# Substitutions in an antibody Fv against UPF0251 protein GX581_04255

A tyrosine on a strand of the target offers an antibody both an aromatic ring and an accessible stretch of backbone. That target is the UPF0251 protein GX581_04255, from Clostridia.

Target sequence: MSRPRKFRKVCQMPDNSRFGPLDAPEGINDYVNMTVDEYETIRLIDLEGFNQEECAQQMNVARTTVQGIYVNARRKLAESLVEGKGLLIDGGEYTLCEEADDVCGPGCRRRRRGQGGNHRRGR

Starting Fv: VH: EVQLVESGGGLVQPGGSLRLSCAASGFTFSDYSMNWVRQAPGKGLEWVSWIHSDGSFTVYADSVKGRFTISRDNAKNSLSLQMNSLRDEDTAVYYCARFGRQDAGFGMDVWGQGTTVTVSS VL: DIQMTQSPSSVSASVGDRVTITCRASQGVTDDLAWYQQKPGKAPKFLIKAASNLYSGVPSRFSGSGSGTDFTLTISSLQPEDFATYYCLQRYFSPYTFGGGTKVEIK

Predicted starting complex, target first:
């Protein structure tokens, strides 16, 4: 079977790629790496309230794939927070929904409810 | 024909400085984060530094922190490594490498052929 | 820093042999581990992503396994073009670190 591997569909790149403790006296030098698709599972599930099946449909992968990504993402968040390490968002096996010229799912439109337009690619 | 080409290597005395360059072509450079990786003669690979695709954020190996500065100019498709306070142990072939996206998103999928830095009195 | 310990440092093998290389992390790195192949005088080539997934175009005789701290790269039937040095790299936690390498030599 030569079926193409599914890339995780992501709405857009995060606005911020670096997080960490503000009270680090010498700056942050140790970073846990979270991939862009890991970040997206946190956003969809924990911020937007999707369950794992809804997240999987949004990201165009199997639910068991979301479960694996999400478990890793949660561990990385916890290590960053609990151990006082930076969090760096970069990399991963993803495609942006706008680059794929695909229909972007409801997780990409949630912010539009209180506004008047879609400006994801307007620039 | 995705390509990375390093330049700027040479012979330098301990305590000296050298600036390496890496020219990118065949891809949208500003979409990719970049690395420097070095290899001392007869030794293994050592990751040196990483820079975010927009240039806003950098990470360094402990062995070079405070002495080396990674930078990029996305308008010129170039990556740089400023090396100060050079030591004998900095002698190596220096590679630039991009972190891939999508299928290669965990790996350095494109490497240059390297430029040699020799630190010797 | 996360130290990556590879073993063996070298192995002599014949064409057709099964070769197993190990990489051990000093702390858990989930599956954020990659394998690279380097031939003399050449830049490394990306081989395996996410501990076990073959990068596009890599022959199926290569396989990877492991999670957390213990990882293996296996070549199921060694071919002439597989004589090279192999490196693991963790990207879980900066600074990113390579293992010391394993040289696969012709017996």
């Amino acid at each position: 079977m030569s079926r193409p591997r599914k890339f995780r569909k992501v709405c857009q790149m995060p606005d911020n790629s670096r997080f960490g403790p503000l009270d680090a006296p010498e700056g942050i030098n140790d970073y846990v790496n979270m991939t862009v698709d890991e970040y997206e599972t946190i956003r969809l599930i924990d911020l937007e309230g999707f369950n794992q099946e809804e997240c999987a449909q949004q990201m165009n992968v199997a639910r068991t794939t979301v479960q694996g990504i999400y478990v890793n993402a949660r561990r990385k968040l916890a290590e960053s927070l609990v151990e006082g390490k930076g969090l760096l968002i970069d990399g991963g096996e993803y495609t942006l929904c706008e680059e794929a010229d695909d229909v972007c799912g409801p997780g990409c439109r949630r912010r539009r409810r209180g506004q008047g337009g879609n400006h994801r690619r307007g620039r | 024909e995705v390509q990375l080409v390093e330049s700027g290597g040479g012979l330098v005395q301990p305590g000296g400085s050298l600036r390496l360059s890496c020219a990118a072509s065949g891809f949208t450079f500003s979409d990719y984060s970049m690395n420097w990786v070095r290899q001392a003669p007869g030794k293994g690979l050592e990751w040196v530094s990483w820079i975010h695709s927009d240039g806003s954020f950098t990470v360094y190996a402990d062995s070079v922190k405070g002495r080396f500065t990674i930078s990029r100019d996305n308008a010129k498709n170039s990556l740089s490594l400023q090396m100060n306070s050079l030591r004998d142990e900095d002698t190596a072939v220096y590679y630039c490498a991009r972190f891939g996206r999508q299928d290669a998103g965990f790996g350095m999928d494109v490497w240059g052929q390297g430029t040699t830095v020799t630190v010797s009195s | 820093d996360i130290q990556m310990t590879q073993s063996p440092s070298s192995v002599s093998a014949s064409v057709g042999d099964r070769v197993t290389i190990t990489c051990r992390a000093s702390q858990g790195v989930t599956d954020d581990l990659a394998w690279y192949q380097q031939k003399p005088g050449k830049a490394p080539k990306f081989l395996i992503k996410a501990a076990s997934n073959l990068y596009s175009g890599v022959p199926s005789r290569f396989s990877g396994s492991g999670s957390g701290t213990d990882f293996t790269l296996t070549i199921s039937s060694l071919q002439p073009e597989d004589f090279a040095t192999y490196y693991c790299l963790q990207r879980y936690f900066s600074p990113y670190t390579f293992g010391g390498g394993t040289k696969v030599e012709i017996k």

All structures and outcomes here come from computation, not measurement. H: and L: mark the antibody's heavy and light chains, each numbered sequentially, and target residues have no prefix. Each variant is compared with the parent, the best design so far.

1. What does L:S94→Y do in CDR-L3? Result: The variant ranks about level with the parent, which stays. Tyrosine keeps the backbone-to-backbone hydrogen bond with Y31 and trades serine's side-chain bond for packing against Y31 and L88 and a bond to N33. Elsewhere, H:Q102 loses its bond to T95, and H:D103 is no longer near the like-charged E93. Gains and losses may cancel.

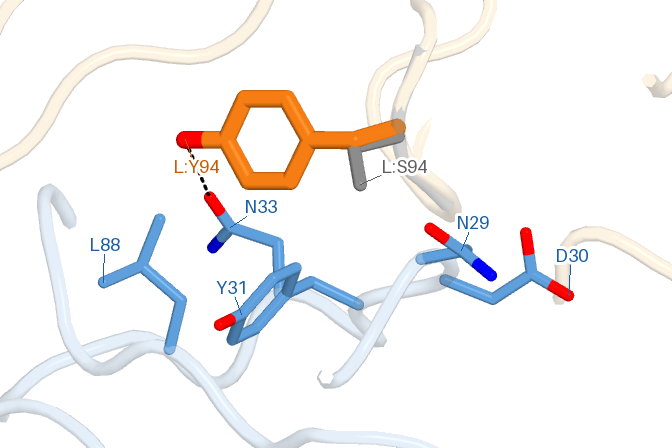
L:S94→Y, with the old side chain gray, the new one orange, and target residues including Y31, N33 and L88 blue. Throughout, dashed lines are the polar contacts of just the one model drawn; the description keeps to bonds found in a majority of the models.

2. Does shortening an amide in CDR-H3, H:Q102→N, matter? Result: Predicted binding is essentially unchanged, and glutamine stays. Asparagine still rests against F7 but lacks the hydrogen bond to T95, which suggests that this bond contributes little.

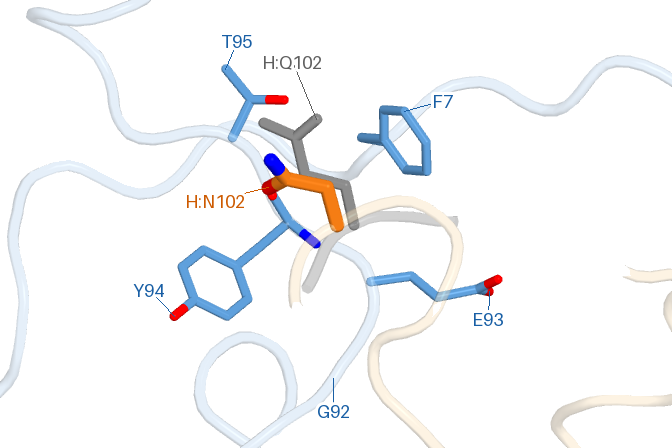
H:Q102→N beside target residues F7, E93 and T95.

3. How does L:Y96→R fare in CDR-L3? Result: It ranks far lower and is dropped. The parent's tyrosine hydrogen-bonds to N33, whereas the variant cannot be placed reliably on the target. A long, charged side chain may be hard to accommodate here, though there are no new contacts to confirm this.

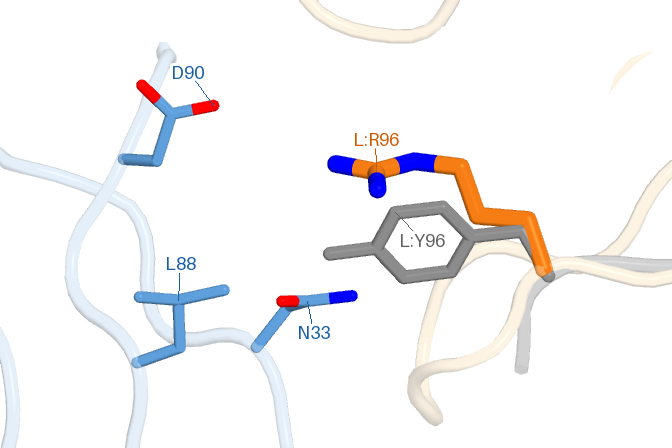
L:Y96→R with N33, L88 and D90 of the target.

4. What follows from H:S33→D in CDR-H1? Result: The substitution is predicted to impair binding severely, so serine stays. Its hydroxyl hydrogen-bonds to D90, and no dependable complex emerges with aspartate. A likely reason is that a hydrogen-bond donor gives way to a negative charge facing another.

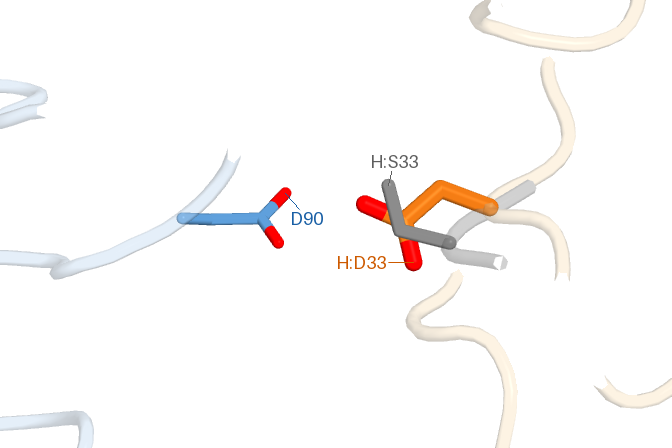
H:S33→D next to the target's D90.

5. What happens when L:F93→S removes a ring from CDR-L3? Result: The variant ranks higher and becomes the parent. Phenylalanine lies against D30, Y31, V32 and K85, while serine instead hydrogen-bonds to the Y31 backbone. Elsewhere, L:Q27 gains a bond to E79, L:D1 nears the like-charged D30, and the bonds from H:Q102 to T95 and L:Y96 to N33 disappear. The ring may be too bulky for the loop to settle well.

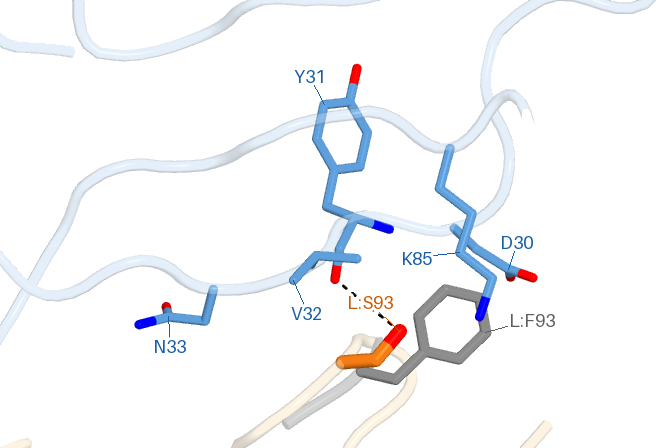
L:F93→S among target residues D30, Y31, V32 and K85.

6. Does a nonpolar side chain in CDR-H3, H:Q102→L, make a difference? Result: The ranking hardly moves, and the parent is retained. Leucine contacts F7 as glutamine does. Together with the asparagine variant, this suggests that the contact tolerates quite different chemistry.

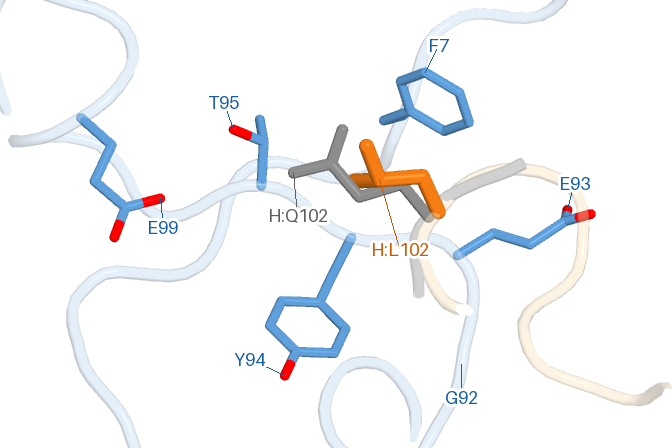
H:Q102→L near F7, T95 and E99 on the target.

7. How does a larger ring in CDR-H2, H:F57→W, compare? Result: It ranks lower and is not kept. Both rings pack against R18, Y31 and L88, and tryptophan adds a hydrogen bond to Y31. Meanwhile, L:S93 exchanges its bond to the Y31 backbone for contact with V32. The indole may fit this patch less comfortably despite its extra bond.

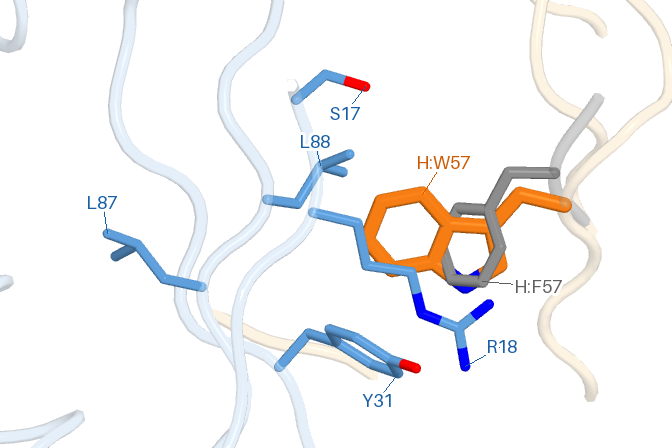
H:F57→W with target residues R18, Y31 and L88.

8. What is the effect of L:T30→Y in CDR-L1? Result: Predicted binding is greatly impaired, and threonine remains. It sits against N72 in the parent, but the variant has no trustworthy docked arrangement. There may be too little room for a ring beside this target helix.

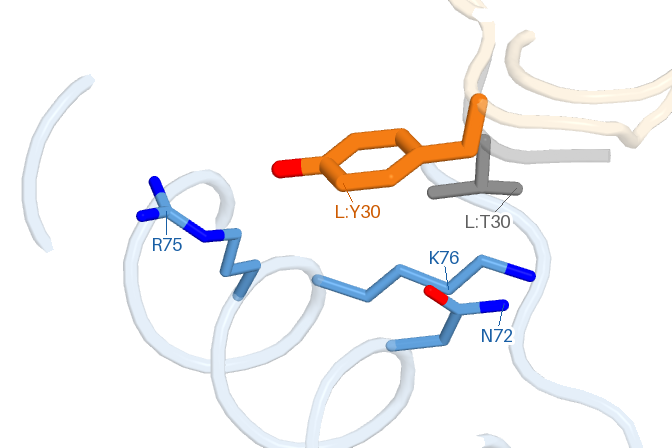
L:T30→Y alongside the target's N72, R75 and K76.

9. What comes of removing a hydroxyl in CDR-L3 with L:Y92→F? Result: The change is predicted to impair binding and is set aside. Phenylalanine preserves the backbone bond with N33 and the packing against K76 and E79, and touches R75 in place of V32. It cannot make tyrosine's hydrogen bond to E79, which is the most plausible cost.

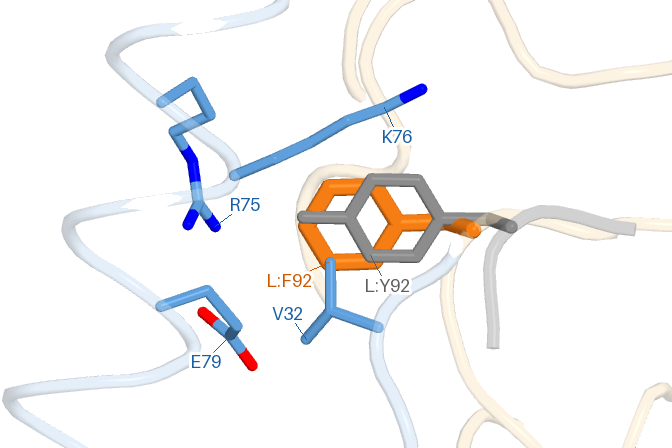
L:Y92→F amid V32, R75, K76 and E79 of the target.

10. And the same substitution further along the loop, L:Y96→F? Result: This one ranks higher and is carried forward. In the current parent, tyrosine has no bond to N33, and either ring only grazes N33 and L88. H:F106 gains packing against E93. Shedding a hydroxyl with no target partner may help, and a nonpolar preference would fit the arginine result, but the local contacts do not settle it.

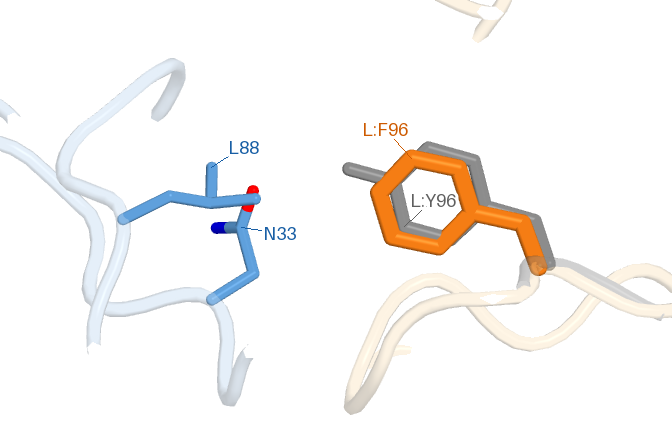
L:Y96→F with target residues N33 and L88.

11. Where does L:S93→L, also in CDR-L3, place the design? Result: It is predicted to improve binding and gives the new parent. Serine's bond to the Y31 backbone is replaced by packing against D30, Y31 and V32, and L:D1 is no longer close to D30. Leucine may recover much of the original phenylalanine's contact without the bulk of a rigid ring.

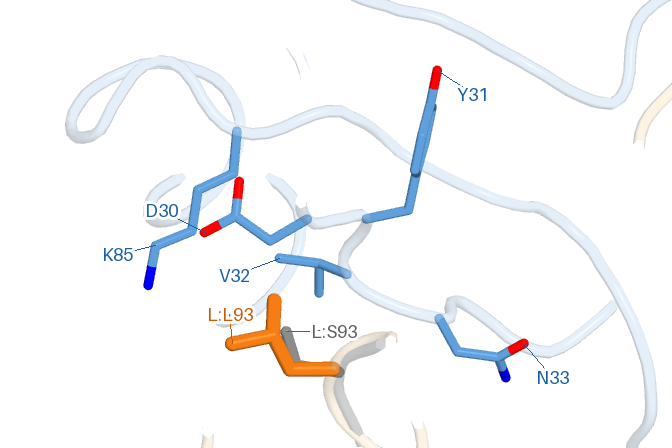
L:S93→L beside the target's D30, Y31 and V32.

12. What does a charge reversal in CDR-L1, L:D32→R, bring? Result: The variant ranks far lower, so aspartate stays. Aspartate forms a salt bridge with K76 while lying near the like-charged E38, and arginine does the reverse. L:R91 gains a bond to N33, but L:Q27 loses its bond to E79 and L:T30 its contact with N72. The longer side chain may push CDR-L1 off the helix.

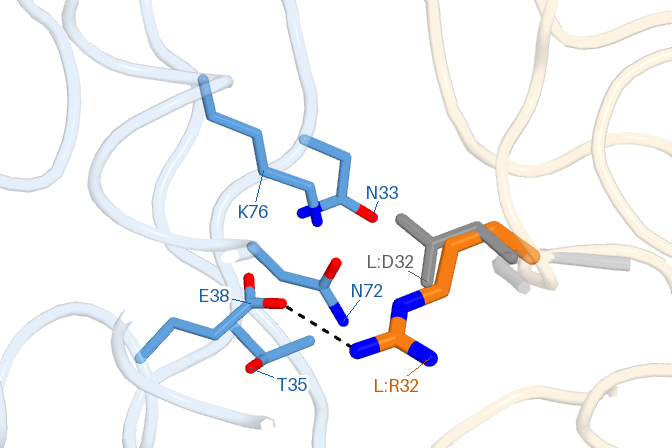
L:D32→R with E38, N72 and K76 of the target.

13. How does H:F57→W fare now that CDR-L3 has changed further? Result: It again ranks lower, and phenylalanine is retained. Packing against R18, Y31 and L88 persists, and tryptophan's added hydrogen bond now goes to S17. No lost contact explains the drop, but the same outcome in two parents points to the ring's size or shape.

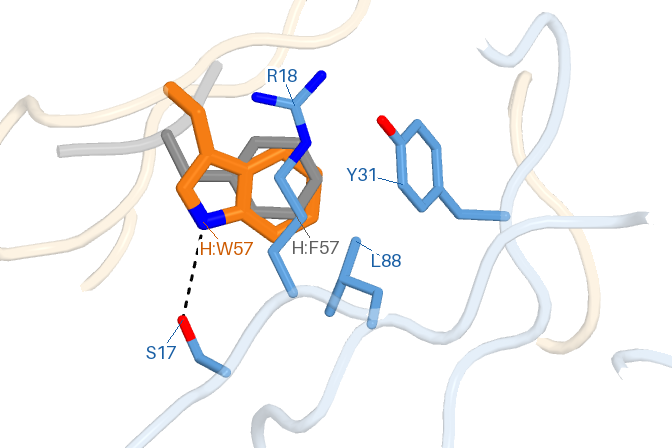
H:F57→W among target residues S17, R18, Y31 and L88.

14. What if H:D103→G removes a side chain from CDR-H3? Result: A large impairment of binding is predicted, and the parent stands. Aspartate packs against F7, while glycine scarcely reaches F7 or E93. Also lost are the H:R101 salt bridge with E99, the H:G105 backbone bond with G92 and the H:W50 bond to D90. Such widespread losses suggest that aspartate supports a loop shape that flexible glycine does not hold.

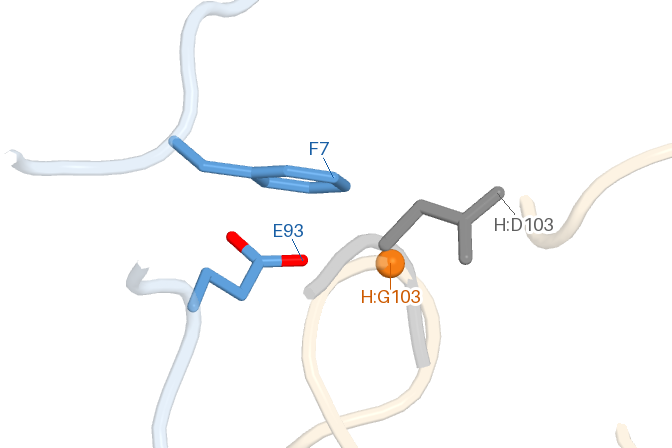
H:D103→G near the target's F7 and E93.

15. How does CDR-L3 respond to L:S94→P? Result: The variant ranks far lower and is discarded. Serine bonds to the Y31 backbone through both its main chain and its hydroxyl, while the proline variant yields no convincing complex. Proline lacks an amide hydrogen and restricts the backbone, so it probably disrupts the pairing that serine and tyrosine both preserve.

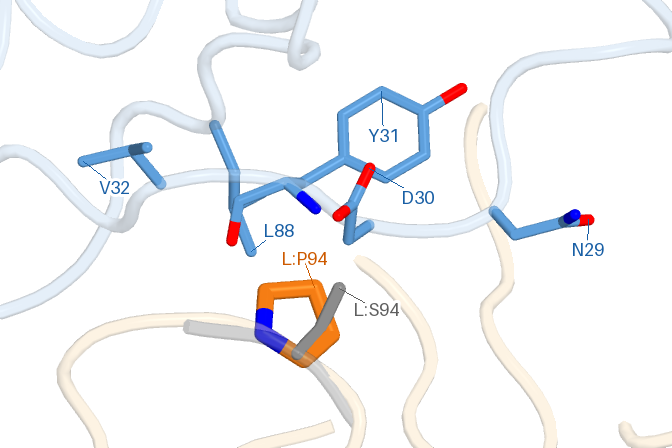
L:S94→P laid onto the parent's pose, with target residues D30, Y31, V32 and L88.

The best design overall carries L:F93→L + L:Y96→F and ranks far higher than the start, with a confidently predicted interface.

Final Fv: VH: EVQLVESGGGLVQPGGSLRLSCAASGFTFSDYSMNWVRQAPGKGLEWVSWIHSDGSFTVYADSVKGRFTISRDNAKNSLSLQMNSLRDEDTAVYYCARFGRQDAGFGMDVWGQGTTVTVSS VL: DIQMTQSPSSVSASVGDRVTITCRASQGVTDDLAWYQQKPGKAPKFLIKAASNLYSGVPSRFSGSGSGTDFTLTISSLQPEDFATYYCLQRYLSPFTFGGGTKVEIK

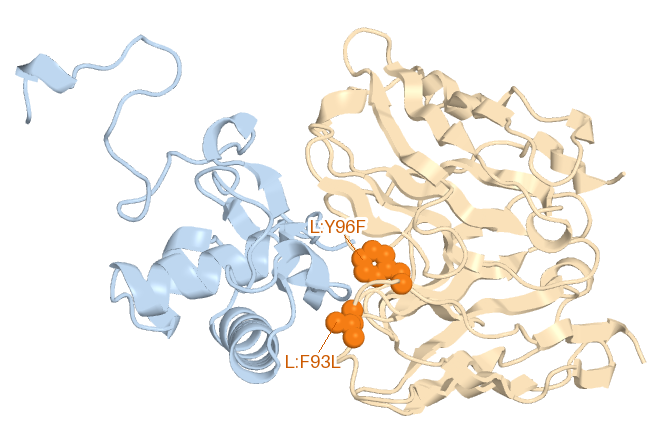
The final complex, with the target pale blue, the binder pale orange and the side chains that differ from the start as orange spheres.

What does this target want from a binder? The predictions favor a CDR-L3 that pairs with the target strand, backbone to backbone, through L:Y92 with N33 and L:S94 with Y31. Of the side chains tried, they prefer tyrosine at L:92, where it bonds to E79, leucine at L:93 and phenylalanine at L:96. Serine and tyrosine do about equally well at L:94.

Around that strand, they favor compact L:T30 against N72, acidic L:D32 at K76, the H:S33 hydroxyl at D90, and H:F57 over R18, Y31 and L88. In CDR-H3, H:D103 appears important, while H:102 accepts glutamine, asparagine or leucine. Modelled salt bridges from L:R91 to D90, L:K49 to E93 and H:R101 to E99 also span the interface, though no variant tests them directly.

The predictions disfavor proline at L:94, glycine at H:103, aspartate at H:33, arginine at L:32 or L:96, and added aromatic bulk at L:30 or H:57.